Designing a minibinder against Hymenobacter arsenate reductase

The target is arsenate reductase from Hymenobacter: MKAEMKILVLCTGNSCRSQMLHGYLQQLIPAAQVYSAGVETHGLNPRAVQVMAEDGVDISRHTSNLATEYAAVPFDYVLTVCDHARETCPVLPGAATARRLHHSFPDPAQATGSEADILEAFRATRNQIRAYATDFSRTYRPQPGHTAA

The starting minibinder, which is the first template: MKEKDLNLTEEEREKIAEEYMEEMKKYLREVLKEEGLEEREDIVEEIMEAMGKEMYKKMKRILKKKGLKELKKFYEFQKLLYREVLKKKLKQ

Folding the sequences together gives this model.
């Protein structure tokens, strides 16, 4: 089986948006190997874990990783999730032939207000990420006929 | 200083990016020398062939859009990546 697709999701700190996209892509494309990383490690954000669990996706065992850990992985796709990451993301040797895609999502970590206000910002970003991941899985999955599109 | 960065011509950005690419080659040779393997220029060439065009383009774009400070940050992270790639190739 040569259909093991490798996907890297990049953001600056690998704590919120890239972790959410990582979770949805791994769920939607079980045969893929999905990775996420940053140029810094800010730790897995507990609010990201919470809102993903509300939608049935468990990312509680994810870690926040530096892109250097995956330097030689032969990625098929590299996805950037914020404008800063797109502009300044590292050039990975394993990703020389990868398709590069970008979609900027709102940064929920910038939200202020009550805990409820902040969680709603996380949910709003999560929903945008879910929609993107769903569209990605339909477009780039090698076997689209297996999904309930 | 930032004003100077924003006023660079495309030719000036190309020259700066070329200088950083030469600095990266020098850096990789220094890493090889630290490992006692300065004769392995083939590894430097392989890395630069695989990644060099993309790194060059990215550096010009960063310089144009973000300025020299951000280019330097990008370059320092790239050095970490290239060092890791070199170490893995040496184990092959």
């Amino acid at each position: 089986m040569k259909a093991e697709m490798k996907i890297l999701v990049l953001c600056t700190g690998n704590s919120c948006r890239s972790q959410m996209l990582h979770g949805y892509l791994q769920q939607l494309i079980p045969a893929a190997q999905v990775y996420s990383a940053g140029v810094e490690t800010h730790g897995l954000n507990p609010r990201a874990v919470q809102v993903m669990a509300e939608d049935g996706v468990d990312i509680s065992r994810h870690t926040s990783n530096l892109a250097t850990e995956y330097a030689a992985v032969p990625f098929d796709y590299v996805l950037t999730v914020c404008d800063h990451a797109r502009e300044t993301c590292p050039v990975l040797p394993g990703a020389a032939t990868a398709r590069r895609l970008h979609h900027s999502f709102p940064d929920p970590a910038q939200a202020t207000g009550s805990e409820a206000d902040i969680l709603e910002a996380f949910r709003a970003t999560r929903n945008q990420i879910r929609a993107y991941a769903t569209d990605f899985s339909r477009t780039y999955r090698p076997q689209p006929g297996h999904t309930a599109a | 200083m930032k004003e100077k960065d924003l006023n660079l011509t495309e030719e000036e950005r190309e020259k700066i990016a070329e200088e950083y690419m030469e600095e990266m080659k020098k850096y990789l040779r220094e890493v090889l020398k630290e490992e006692g393997l300065e004769e392995r220029e083939d590894i430097v060439e392989e890395i630069m062939e695989a990644m060099g065009k993309e790194m060059y383009k990215k550096m010009k774009r960063i310089l144009k859009k973000k300025g020299l400070k951000e280019l330097k940050k990008f370059y320092e992270f790239q050095k970490l990546l290239y060092r890791e790639v070199l170490k893995k190739k040496l184990k092959q």

All structures and binding effects described here are predicted by computer, and none has been measured.

1. K58F and R61H in binder helix 3, with E70T in helix 4, come out far behind in the prediction. In the template, K58 hydrogen bonds to the backbone of target R86, R61 forms a salt bridge with target E87, and E70 grazes target H84 and T88. The mutant cannot be placed reliably on the target. Losing two long, positive side chains near E87 is a plausible cause, but the three effects cannot be separated.

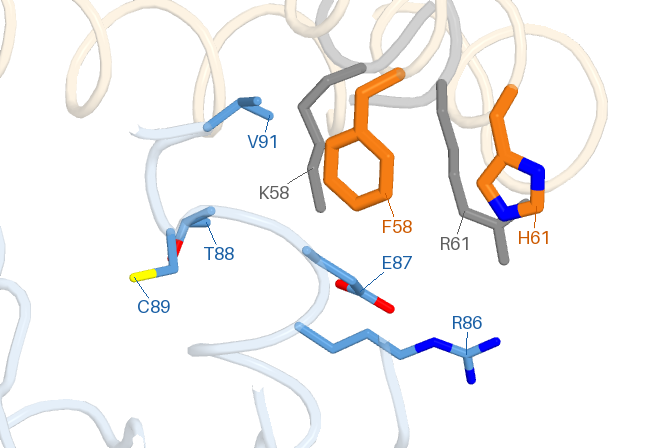
Binder K58F and R61H near target R86, E87, T88, C89 and V91, with old side chains gray, new ones orange and target residues blue. These views use one predicted model apiece and draw its polar contacts as dashes; the description keeps to bonds found in a majority of the models.

2. With E54G and K65E, both in helix 3, predicted affinity falls steeply. Binder E54 had rested against target V91 and K65 had paired with target E87, but now no dependable binding arrangement emerges. Glycine may loosen the helix, and the new glutamate may repel E87.

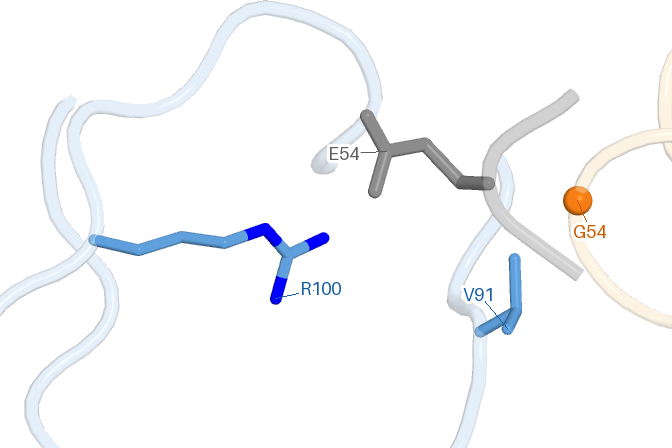
Binder E54G, shown with target V91 and R100.

3. A50T in helix 3 leaves predicted affinity about level, so the template stays. Neither alanine nor threonine makes lasting contact with the target here. Binder R61 no longer sits close to the like charge of target R86, with no evident benefit.

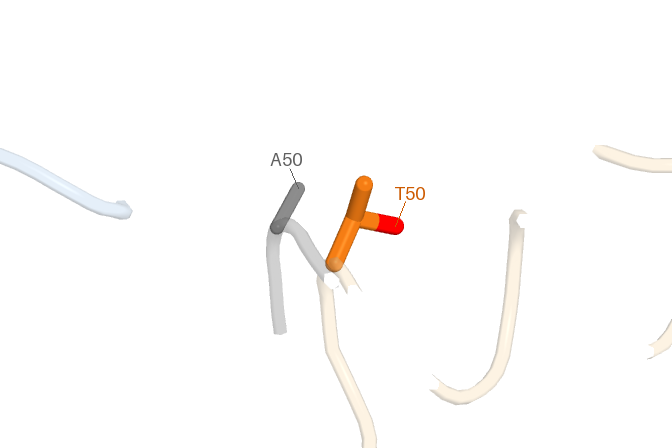
Binder A50T, with no target residue near enough to draw.

4. E70Y in helix 4 puts the mutant far behind in the prediction. The glutamate only brushes target H84 and T88, yet with tyrosine there is no convincing docked structure. The ring may be too bulky or the charge may matter, but such light contacts do not explain so large a loss.

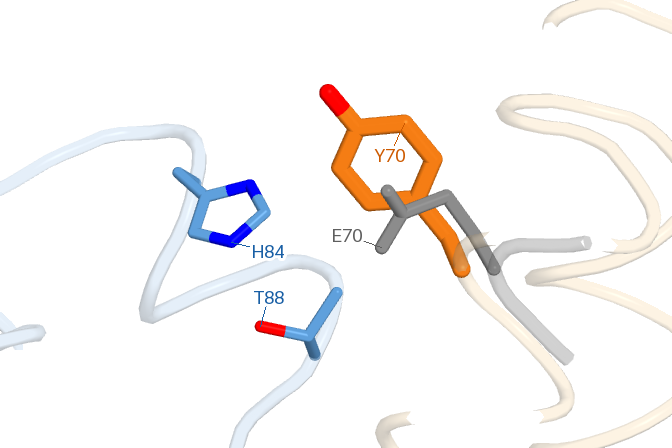
Binder E70Y beside target H84 and T88.

5. E54A in helix 3 and F74W in helix 4 raise predicted affinity, and this mutant becomes the template. Binder A54 still touches target V91. Where F74 lay against target C89, P90 and V91, W74 lies against T88 and V91 and hydrogen bonds to the C89 backbone, which phenylalanine, lacking a ring NH, cannot do. That bond is a likely contributor, though neither mutation is tested alone. Elsewhere, binder M55 takes over from M51 against target V91, binder K66 gains a hydrogen bond to target H84 and contact with T88, and binder K65 loses its salt bridge.

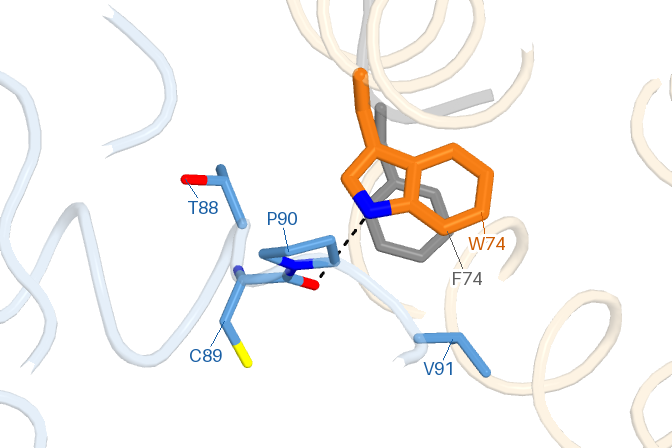
Binder F74W with target T88, C89, P90 and V91.

6. A54E and M55L in helix 3 make no real difference to predicted affinity and are not kept. Both positions touch target V91 before and after, while binder L81 gains target P93 and binder K66 loses target T88. Since glutamate returns to position 54 at no apparent cost, W74 looks the likelier source of the previous gain.

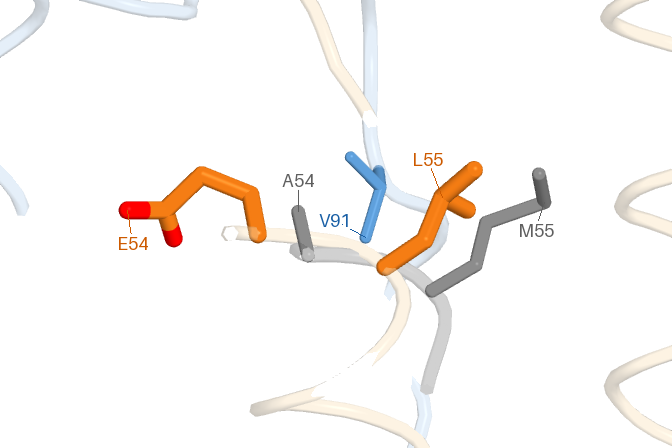
Binder A54E and M55L next to target V91.

7. K66R in helix 3 comes out roughly even in the prediction, and the template keeps its lysine. That lysine hydrogen bonds to target H84 and leans on E87 and T88, whereas arginine simply rests against H84 and E87. The hydrogen bond seems dispensable, at least when a long, positive side chain remains.

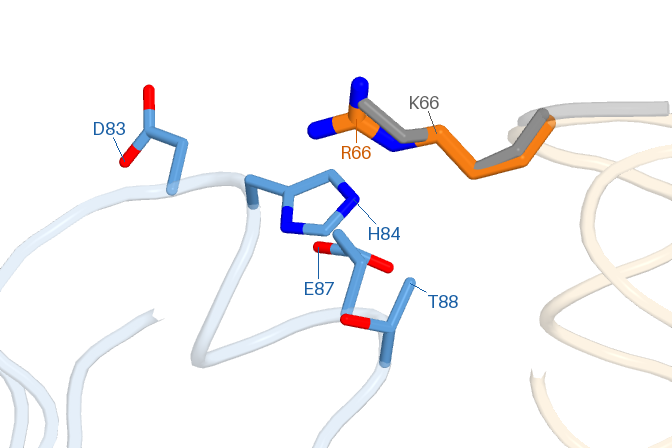
Binder K66R among target D83, H84, E87 and T88.

8. K58H in helix 3 makes predicted affinity fall sharply. In this template, the lysine hydrogen bonds to the backbone of target R86 and E87 and touches V91. Histidine keeps the V91 contact but bonds to the target C89 backbone instead. Binder R61 loses its salt bridge to target E87 as binder K66 gains one, and binder M51 regains target V91. This single mutation suggests that lysine's reach and charge suit the backbone carbonyls of R86 and E87 in a way that a shorter, mostly neutral histidine cannot match.

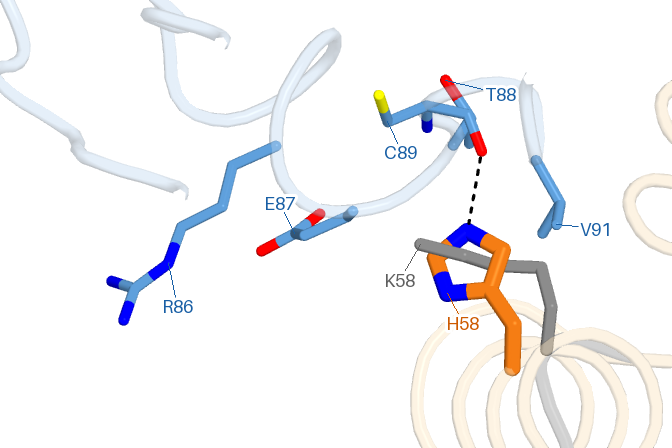
Binder K58H with target R86, E87, T88, C89 and V91.

9. Combining K66Y in helix 3 with Q78I in helix 4 leaves the mutant far behind in the prediction. Binder K66 had bonded to target H84 and touched E87 and T88, while binder Q78 had lain against target V91 and bonded to its backbone. The mutant's placement is too uncertain to give new contacts. An isoleucine side chain cannot make that backbone bond, which may be part of the loss, but the tyrosine could also be responsible.

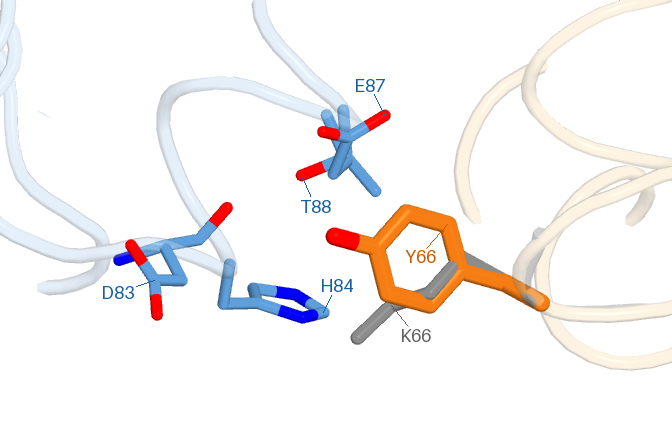
Binder K66Y laid onto the template's pose, near target D83, H84, E87 and T88.

10. With F77T and L81K in helix 4, predicted affinity drops a long way. Binder F77 had covered target V39, A67, T68 and P90, and binder L81 had covered target T68, A71, P90 and L92. No trustworthy complex is predicted for the mutant. This patch is largely nonpolar, so removing a ring and introducing a charge probably both work against it.

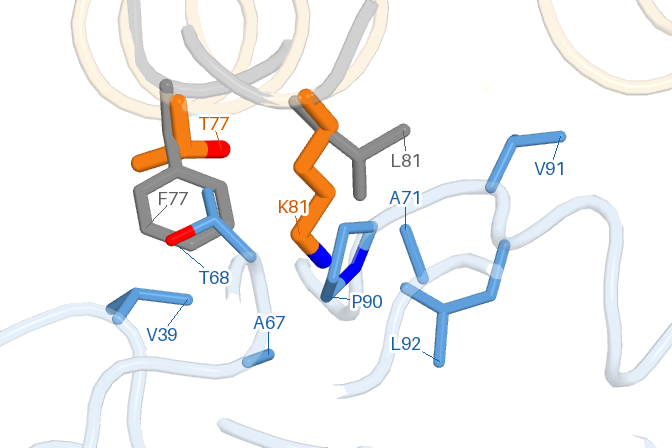
Binder F77T and L81K laid onto the template's pose, with target V39, A67, T68, A71, P90 and L92.

11. M51F in helix 3, with Y75F and L81V in helix 4, comes out ahead in the prediction, and all three enter the template. Binder M51 touched only target P93, while F51 spans V91 and P93. Binder V81 keeps target P90 and L92 but gives up T68 and A71, and position 75 has no consistent contact either way. Binder K58 also slips off target V91, and binder K66 off target T88. Better coverage of the nonpolar loop by F51 could explain the gain, but no mutation is isolated.

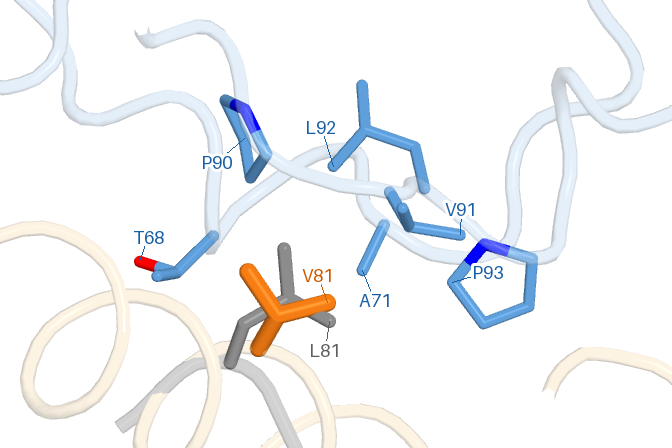
Binder L81V with target T68, A71, P90, V91, L92 and P93.

12. F77G in helix 4 causes a large fall in predicted affinity. The ring had reached target V39, L66, A67, T68 and P90, and glycine only skims T68. Binder V81 picks up target T68, but binder F51 and M55 lose target V91, and binder Y82 loses target P93. The ring appears both to fill its own patch and to keep other contacts seated, and glycine may also weaken the helix.

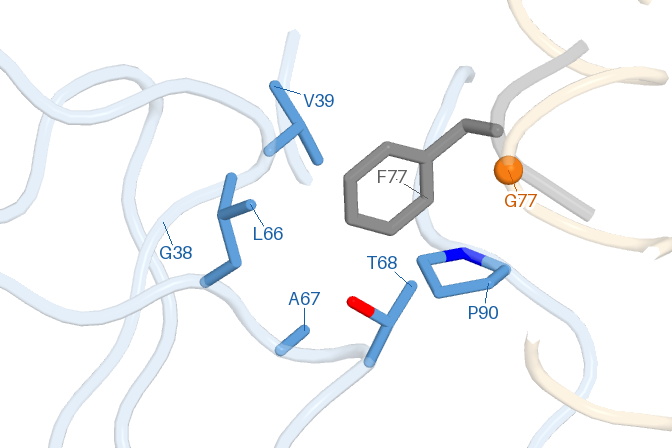
Binder F77G with target G38, V39, L66, A67, T68 and P90.

13. With Y82F in helix 4, predicted affinity rises, and the mutation is carried forward. Both rings sit against target P93, so the contacts do not explain the gain. The only chemical difference is the hydroxyl, which may be awkward to accommodate beside a nonpolar proline.

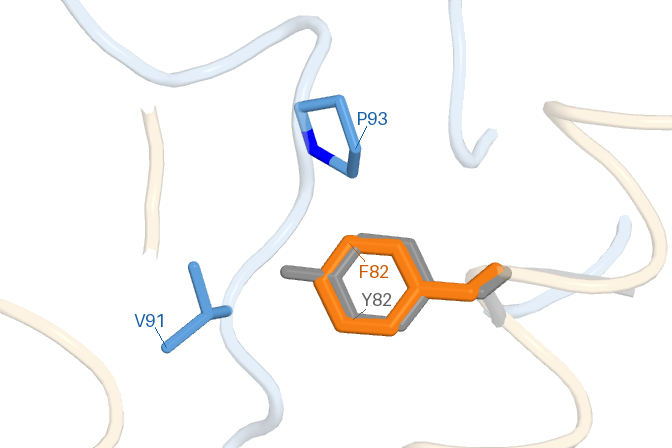
Binder Y82F near target V91 and P93.

14. F51L and K58P in helix 3, plus F77N in helix 4, land far behind in the prediction. Binder L51 retains target V91 and P93, but P58 loses the backbone bonds to target R86 and E87 and hardly reaches V91. Binder N77 trades the ring's broad coverage for a hydrogen bond to the target V39 backbone. Among other shifts, the salt bridge to target E87 passes from binder R61 to K66. Given mutants 8 and 12, positions 58 and 77 are the likely causes, and proline may also distort the helix.

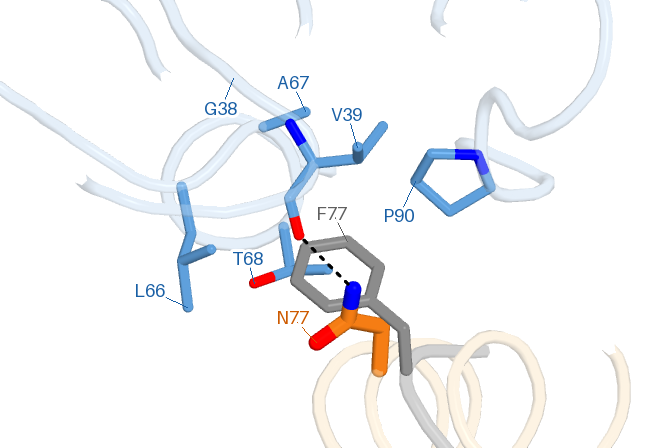
Binder F77N with target G38, V39, L66, A67, T68 and P90.

15. R61Y and K65H in helix 3, with K88L in helix 4, roughly tie with the template in the prediction and are not adopted. In this template, binder R61 and K65 both form salt bridges with target E87. Y61 merely rests against it, and H65 has no stable contact. Binder position 88 just grazes target A72 with either side chain. Binder K66 swaps its bond to target H84 for a salt bridge with E87, which may compensate for the lost pairings.

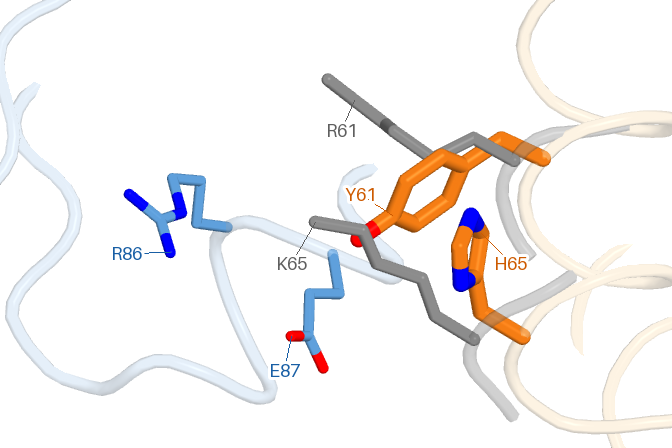
Binder R61Y and K65H beside target R86 and E87.

16. E70I and F77Y in helix 4 lower predicted affinity. Binder E70 had settled against target T88, which I70 scarcely reaches. Binder Y77 still covers target V39, L66, T68 and P90 and adds hydrogen bonds to the backbone of G38 and A67. Those bonds may not repay the cost of taking the hydroxyl out of water, or the loss may come from position 70.

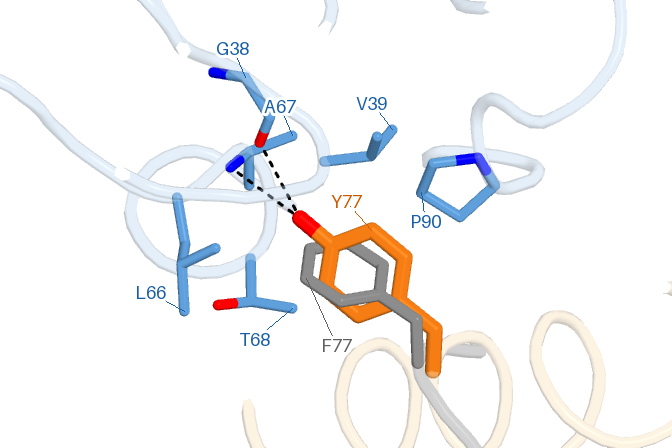
Binder F77Y with target G38, V39, L66, A67, T68 and P90.

17. F51M in helix 3 and V81A in helix 4 come out behind in the prediction. Binder M51 touches target V91 and P93, just as F51 did. Binder V81 had fitted against target T68, P90, L92 and P93, whereas A81 only brushes T68, A71, L92 and P93. Binder L80 now meets target T68, and binder R61 leans on target E87 near the like charge of R86. Alanine is probably too small for the space, though losing the ring at 51 may contribute.

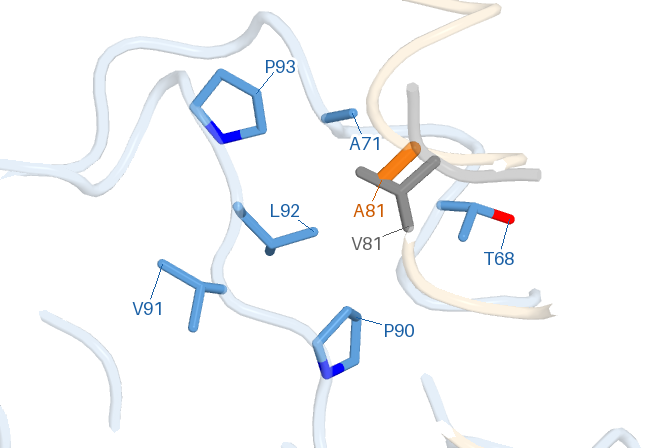
Binder V81A with target T68, A71, P90, V91, L92 and P93.

The best design overall is mutant 13, which carries M51F, E54A, F74W, Y75F, L81V and Y82F. It comes out far ahead of the starting design in the prediction, and its interface is modelled with confidence.

Its sequence: MKEKDLNLTEEEREKIAEEYMEEMKKYLREVLKEEGLEEREDIVEEIMEAFGKAMYKKMKRILKKKGLKELKKWFEFQKLVFREVLKKKLKQ

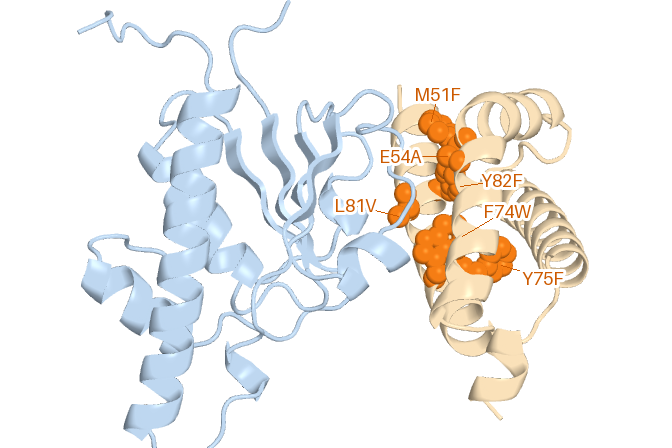
The whole final complex, with the target pale blue, the binder pale orange and the side chains that differ from the start as orange spheres.

The predictions favor a binder whose helices 3 and 4 cover the target's C89 to P93 loop with nonpolar side chains and hydrogen bond to exposed backbone in and around it. The clearest needs are lysine at binder position 58, reaching the backbone of target R86 and E87, and phenylalanine at binder position 77, covering target V39, L66, A67, T68 and P90. Phenylalanine is also preferred to tyrosine at 82, against target P93.

Combined mutations give less direct support to tryptophan at 74 and glutamine at 78, which bond to the backbone of target C89 and V91 respectively. The same goes for phenylalanine at 51 and a medium-sized nonpolar residue such as valine at 81. Some positive charge near target E87 looks desirable, but binder positions 61, 65 and 66 seem able to share that job. Positions 50, 54, 55 and 88 tolerate some variation.

The predictions argue against replacing binder K58, shrinking F77 or putting tyrosine at 70. With less certainty, they also disfavor lysine or alanine at 81, a negative charge at 65, and glycine or proline within the contacting helices. An extra hydrogen bond is no guarantee of higher predicted affinity, especially when it comes at the expense of nonpolar coverage.